# Stepwise swaps in a minibinder for a Bacillota N-acetyltransferase

The target is UDP-4-amino-4,6-dideoxy-N-acetyl-beta-L-altrosamine N-acetyltransferase from Bacillota.

Target sequence: MEGTGNYKLTNILEKHEKILLSWRNSDHVSKYMFSESVITEEAHHRWFQNLIKGSGIIGKVLLFNEKPIGFVNFSNIEPKHNKCHWGFYIGEGDAPRGSGTIMGLLALSCIFEEYLLRKLCTEVLDFNNISINYHQKLGFVEEGRLKKHIYKNNSFHDVIVMALFNEDWSRNKEQKFIEWREKYGGANNY

Starting binder: MTKEELLKFLQERYEAVQKFLKGELTNEEWEKIKERLDSEQNDSLSSEEKSTYKEYVAYLLAQMK

Here is the predicted structure of the unmutated complex.
């Protein structure tokens, strides 16, 4: 996509294992995760090997000027219903403004255009207003609310169930990229 | 690209994706197929054909089980 030149999604590689663990266990990533546990090296290694060596599993790394800064995972893939879930984060604390948004736009282009996905699903903790707003701006709509579904931080929390359909993404994607370029393009992309 | 060629192209991609997601293609096999299909698509679609492509994607996805 023109105007996103310093950003690209690449396939996840063996060399990314340690940085993904470090990001996942960092405070700015982990505080919004469903699990409260620190991820051990052994648990991460098993997960990572399945991600790399598995079939039908999609993980991508966001690069900014060739440097890894973020991660996107497509999971719970159901070929029969042509739907899946995603999860993601910006791992580097000093990533340029707008990195999270362009990561989402590139990932949505990937899953909807390269993989022809019909429906992309996500689940967001009720206190994660940044993520709720992020998904709404990308065009996700709420499909449900699971009451007091997850125990975290000494309290039970609702889970907001959201989805985005290929047809809606395809209709709106060009405008989303234009808006990103107008807000963040140039100065923030170095 | 004719309408029929575009539908055939989309069906080929869909079938390859389904094989990959079902575990019937390795990541390497899928990447080779994707690169070929992406190259063919980039060579074939004008801006006007992008609207037609979108219609065919919607049609194809509506026919899935």
């Amino acid at each position: 996509m023109e105007g996103t030149g310093n950003y690209k999604l690449t396939n996840i590689l063996e060399k990314h294992e340690k940085i993904l663990l470090s990001w996942r266990n960092s405070d700015h990533v982990s505080k919004y995760m469903f699990s409260e546990s620190v991820i051990t090296e052994e648990a991460h290694h098993r997960w990572f090997q399945n991600l790399i060596k598995g079939s039908g599993i999609i993980g991508k790394v966001l690069l900014f000027n060739e440097k890894p800064i973020g991660f996107v995972n497509f999971s719970n893939i159901e070929p029969k219903h042509n739907k899946c879930h995603w999860g993601f984060y910006i791992g580097e604390g000093d990533a340029p403004r707008g990195s999270g948004t362009i990561m989402g736009l590139l990932a949505l282009s990937c899953i909807f255009e390269e993989y022809l996905l019909r429906k992309l699903c996500t689940e967001v903790l009720d206190f994660n207003n940044i993520s709720i707003n992020y998904h709404q701006k990308l065009g996700f709509v709420e499909e449900g609310r699971l009451k007091k579904h997850i125990y975290k931080n000494n309290s039970f929390h609702d889970v907001i169930v959201m989805a985005l359909f290929n047809e809606d993404w395809s209709r709106n994607k060009e405008q989303k990229f234009i808006e990103w370029r107008e807000k963040y393009g140039g100065a923030n992309n170095y | 690209m004719t309408k029929e060629e575009l539908l055939k192209f989309l069906q080929e991609r869909y079938e390859a994706v389904q094989k990959f997601l079902k575990g019937e293609l390795t990541n390497e096999e899928w990447e080779k197929i994707k690169e070929r299909l992406d190259s063919e698509q980039n060579d074939s679609l004008s801006s006007e054909e992008k609207s037609t492509y979108k219609e065919y994607v919607a049609y194809l996805l509506a026919q899935m089980k």

Every structure and outcome here is a computer prediction, with nothing measured in a lab.

## K34->I

What happens when isoleucine replaces a lysine in the binder's second helix? Predicted binding is far weaker, so the start remains the running best. K34 rests against target E114 and forms a salt bridge with it. Isoleucine cannot pair charges, but the variant has no reliable placement, leaving the cause open.

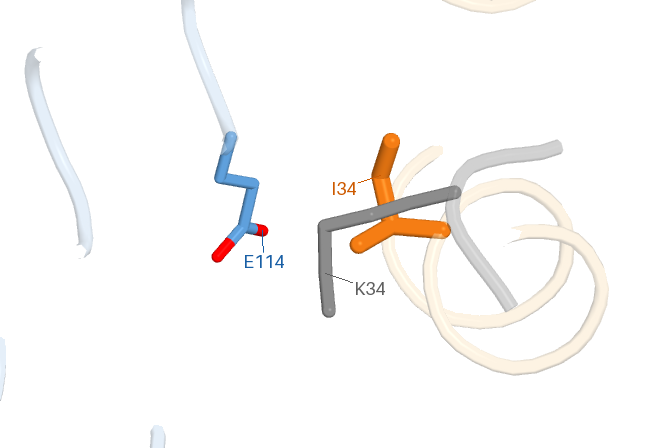
K34->I near target E114, with the old side chain gray, the new one orange and target residues blue. Here and below, any dashes link polar atoms that lie close in one sampled model; the text counts only contacts that most of the models share.

## Q18->E + G23->Q

How does the binder take an acid in its first helix and a glutamine in the following loop? The modelled interaction gets much weaker, and both swaps are dropped. Binder Q18 only grazes target P79 and N82, as G23 does target S55. Such faint contacts do not explain why the variant's position becomes uncertain.

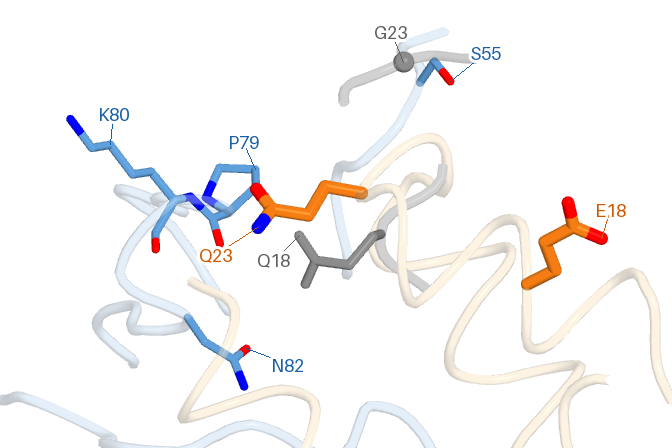
Q18->E + G23->Q overlaid on the earlier pose, near target S55, P79, K80 and N82.

## G23->Y + L61->R

What about tyrosine in that loop and arginine in the third helix? This step is expected to hurt badly and is discarded. Binder L61 lies against target R118 and N166, but no dependable pose shows where its replacement goes. Repulsion from R118 could contribute, as could losing glycine's backbone freedom.

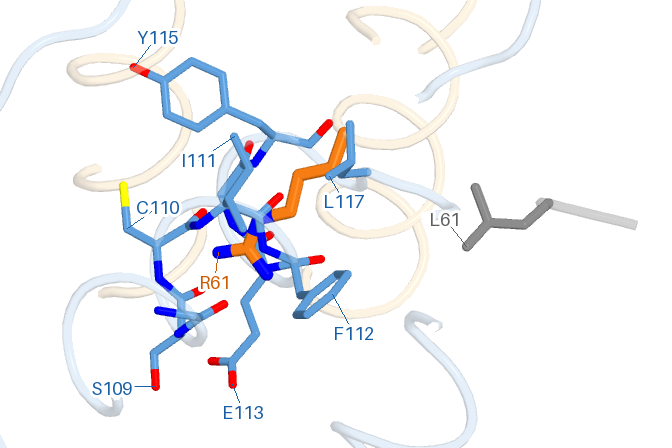
L61->R overlaid on the earlier pose, with target residues including F112, E113, Y115 and L117.

## L21->F + A58->P

How do an aromatic ring in the first helix and a proline in the third fare? Predicted binding is stronger, making this the running best. Binder F21 keeps leucine's contacts with target I77 and P79 and also reaches Y115 and L117, perhaps filling this hydrophobic patch better. Binder P58 touches target E167, where alanine had no steady partner.

Elsewhere, binder N27 adds hydrogen bonds to the backbone of target L51 and G54, and binder K54 pairs with target E113. Binder L25 loses its hydrogen bond to target S55, and binder M64 leaves target N82. The credit cannot be divided between the swaps.

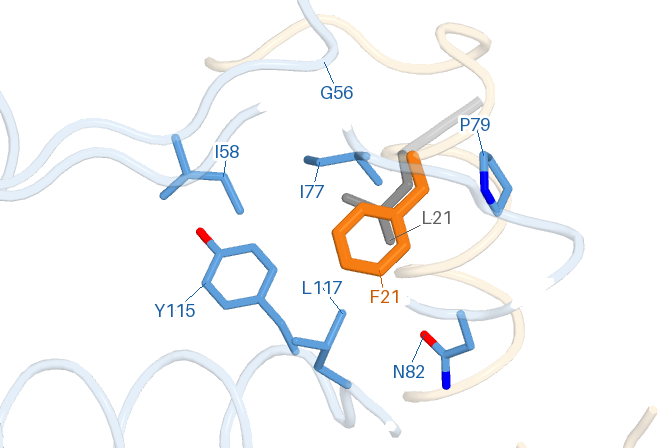
L21->F among target residues including I77, P79, Y115 and L117.

## R13->L + L61->M

What follows from leucine in the first helix and methionine in the third? Predicted binding is sharply reduced, with no trustworthy pose, and the running best stands. Binder R13 hydrogen-bonds to the backbone of target E114, and both original residues lean on target L116. Leucine's side chain cannot supply that bond, a plausible cost, though methionine may share the blame.

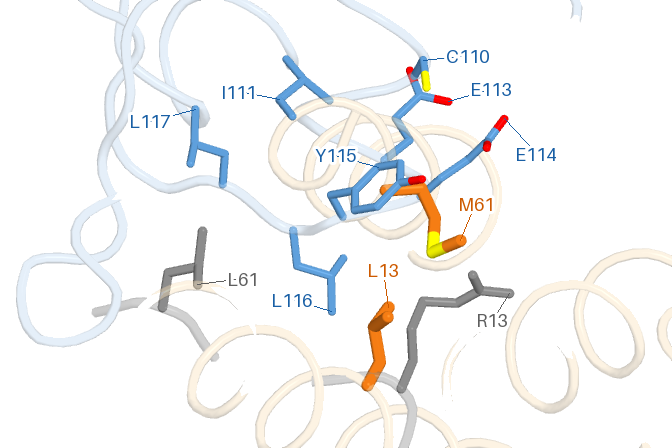
R13->L + L61->M overlaid on the earlier pose, near target residues including E114, Y115 and L116.

## S51->K + L60->F

What comes of placing lysine and phenylalanine in the third helix? Predicted binding is improved, and both swaps join the running best. Neither position has a steady target partner before or after, and binder L61 loses touch with target R118. The contacts do not account for this gain.

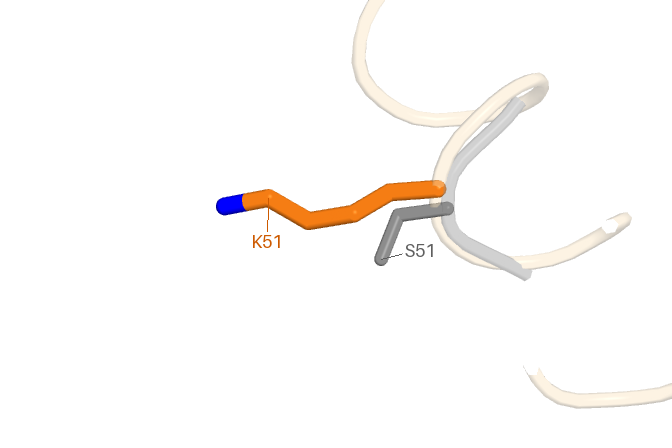
S51->K, with no target residue near enough to draw.

## F21->W + E31->S

How does a larger ring at 21 combine with a shorter side chain in the second helix? The modelled interaction gets weaker, so neither stays. Binder W21 trades target L117 for I111, while binder S31 merely brushes target N11, to which glutamate hydrogen-bonds. Either the altered fit or the missing bond could be responsible.

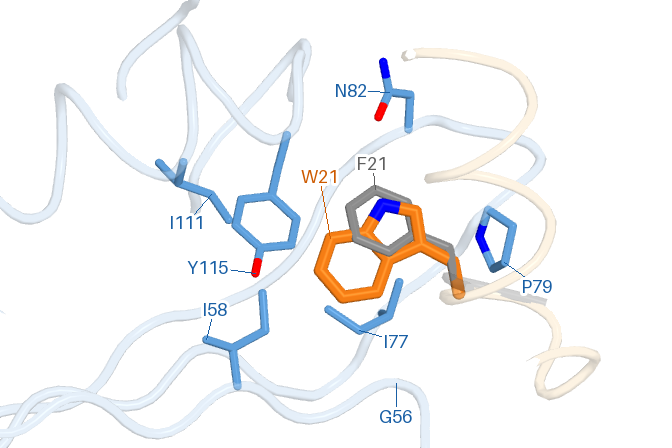
F21->W among target residues including I77, P79, I111 and Y115.

## V57->I

What does one extra carbon in the third helix do? It is expected to help, and the swap enters the running best. Binder I57 retains valine's contact with target L116 and extends to E113. Since this swap comes alone, slightly fuller packing is a reasonable explanation.

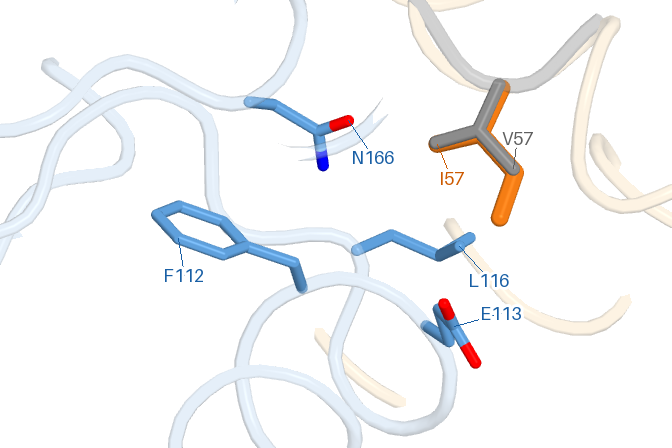
V57->I beside target F112, E113, L116 and N166.

## E31->A + L61->D

What if position 31 gives up an acid and position 61 acquires one? Predicted binding is weaker, and the running best holds. Binder A31 cannot hydrogen-bond to target N11, and binder D61 loses leucine's packing against target L116 and N166. A short, charged side chain probably suits that spot poorly, although the two losses cannot be separated.

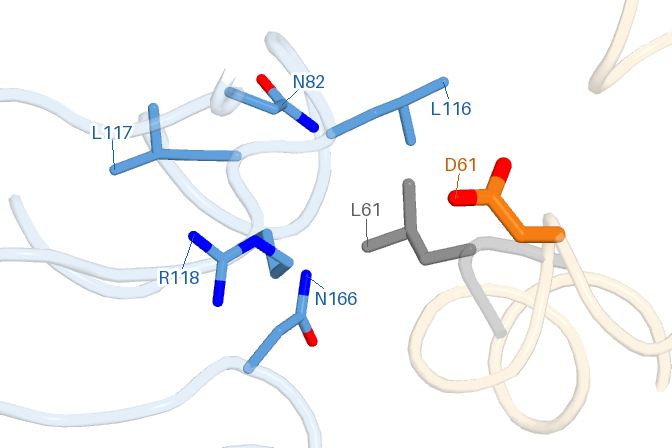
L61->D near target N82, L116, L117, R118 and N166.

## N27->L + P58->S

How does the design respond to leucine in the second helix and serine in the third? This pair is expected to hurt and is set aside. Binder N27 hydrogen-bonds to the backbone of target L51, I52 and G54, whereas leucine simply rests on target K53 and G54. Binder S58 keeps target E167 but loses proline's contact with S170. Exposed backbone likely prefers a polar partner, though either swap may matter.

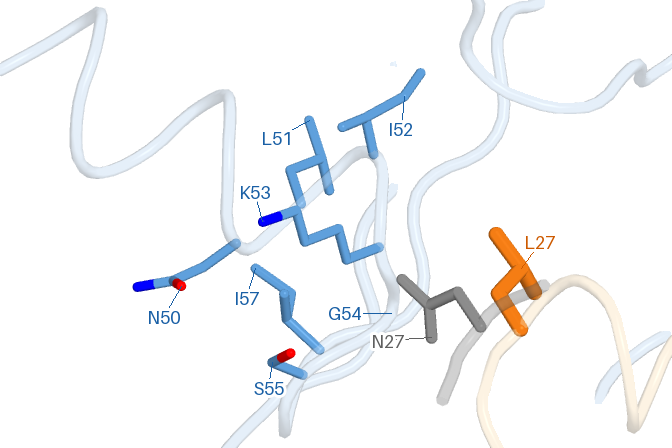
N27->L beside target residues including L51, I52, K53 and G54.

## L25->D + K34->E

What is the effect of acids in the binder's loop and second helix? Predicted binding is essentially unchanged, and the swaps are not kept. Binder position 25 skims target S55 either way. Binder E34 replaces the salt bridge to target E114 with neighboring like charges, while binder N27 gains a hydrogen bond to the backbone of target I57. Either something compensates or the bridge matters little.

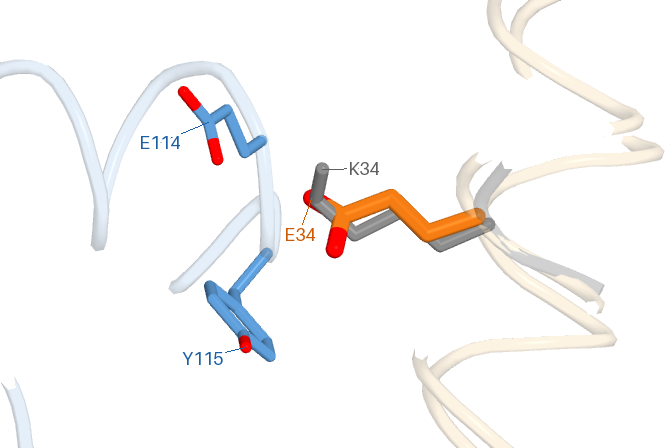
K34->E near target E114 and Y115.

## K34->G

And if position 34 has no side chain at all? Predicted binding is again about the same, leaving the running best in place. Binder G34 has no steady target contact, so the bridge to target E114 looks dispensable here. Its loss alone therefore seems a poor explanation for the isoleucine result, although that step used the starting design.

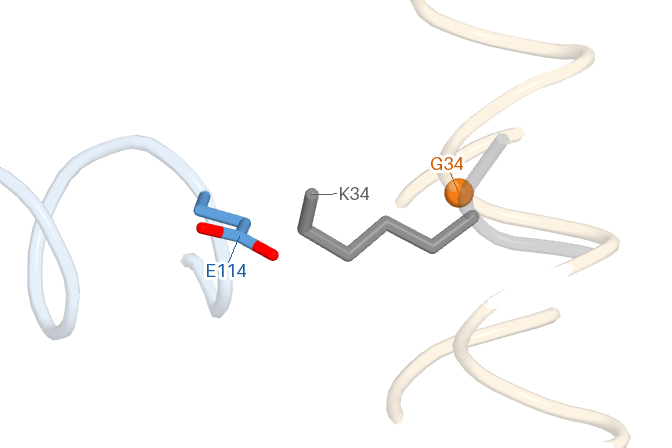
K34->G near target E114.

## L10->K + L25->F

Where do lysine in the first helix and phenylalanine in the loop lead? Predicted binding is reduced, and neither is carried forward. Binder L10 sits against target L116, which lysine scarcely reaches, while binder F25 still only skims target S55. Lost hydrophobic packing is a plausible cause, but no step isolates it.

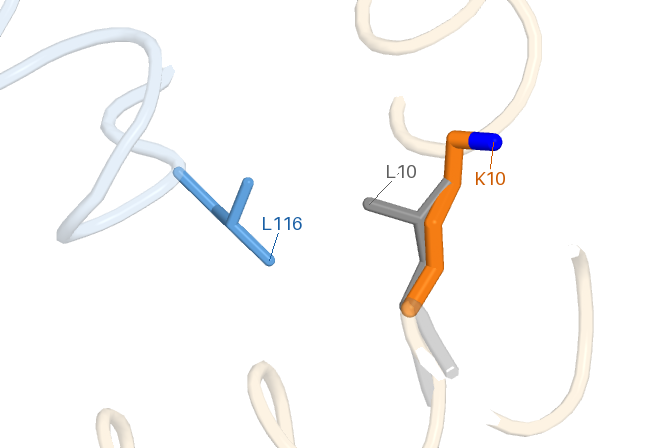
L10->K beside target L116.

## L10->K + R13->P

What if that lysine comes with a proline in the same helix? The modelled interaction gets far weaker, and the running best stays. Binder L10 and R13 both touch target L116, and R13 bonds to the backbone of target E114. Proline cannot make that bond and may distort the helix, but no credible pose is available to check.

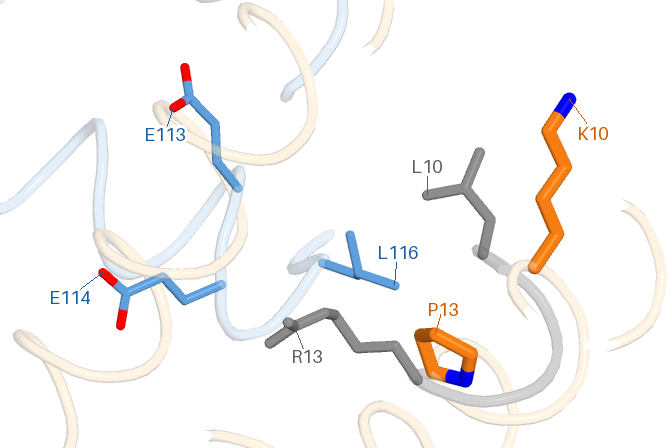
L10->K + R13->P overlaid on the earlier pose, near target E113, E114 and L116.

## F21->H + K51->N

How do histidine in the first helix and asparagine in the third perform? Predicted binding is weaker, so both are dropped. The smaller, more polar binder H21 keeps target I77 and P79 but loses Y115 and L117. In the running best, binder K51 now forms a salt bridge with target E174, which asparagine forfeits. Binder N27 also loses its backbone-to-backbone bond with target G54. Any of these could contribute.

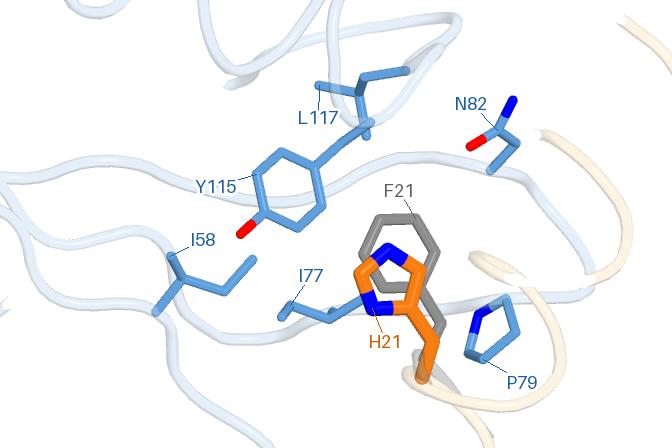
F21->H among target residues including I77, P79, Y115 and L117.

## T26->S + I33->A

What does trimming side chains in the loop and second helix do? Predicted binding barely moves, and the running best is retained. Binder T26 grazes target K53 and G54, serine grazes only K53, and binder position 33 has no steady partner either way. There is apparently little contact to lose.

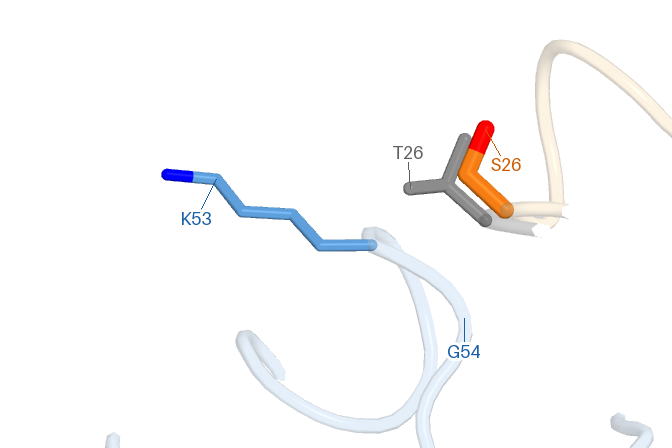
T26->S near target K53 and G54.

## The overall best and what the target wants

The overall best carries L21->F + A58->P + S51->K + L60->F + V57->I. Its interface is confidently modelled, and its predicted binding is far stronger than the start's.

Final binder: MTKEELLKFLQERYEAVQKFFKGELTNEEWEKIKERLDSEQNDSLSSEEKKTYKEYIPYFLAQMK

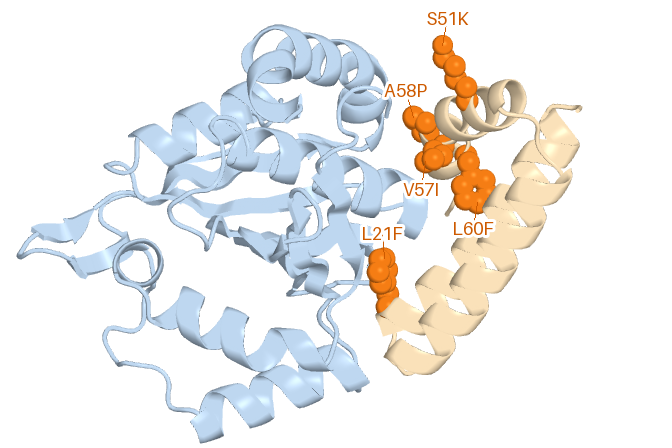
The final complex, with the target pale blue, the binder pale orange and side chains that differ from the start as orange spheres.

The predictions favor hydrophobic cover for target Y115 and L116. Binder V17, F20, F21 and W30 gather around the tyrosine, while binder L10, Y14, I57 and L61 meet the leucine. Isoleucine outperforms valine at binder position 57. At 21, designs with phenylalanine beat those with leucine, tryptophan or histidine, though always alongside another swap.

Around this core, the models favor hydrogen-bonding side chains: binder R13 for the backbone of target E114, binder N27 for that of target L51, I52 and G54, and binder E31 for target N11. Binder K51 and K54 offer positive charge to target E174 and E113, and binder P58 rests on target E167 and S170.

Paired swaps leave individual blame uncertain, but the predictions argue against charges at binder positions 10 and 61, and against replacing G23 or the hydrogen-bonding R13, N27 and E31. Binder position 34 tolerates losing its salt bridge in the improved design, yet isoleucine there is best avoided.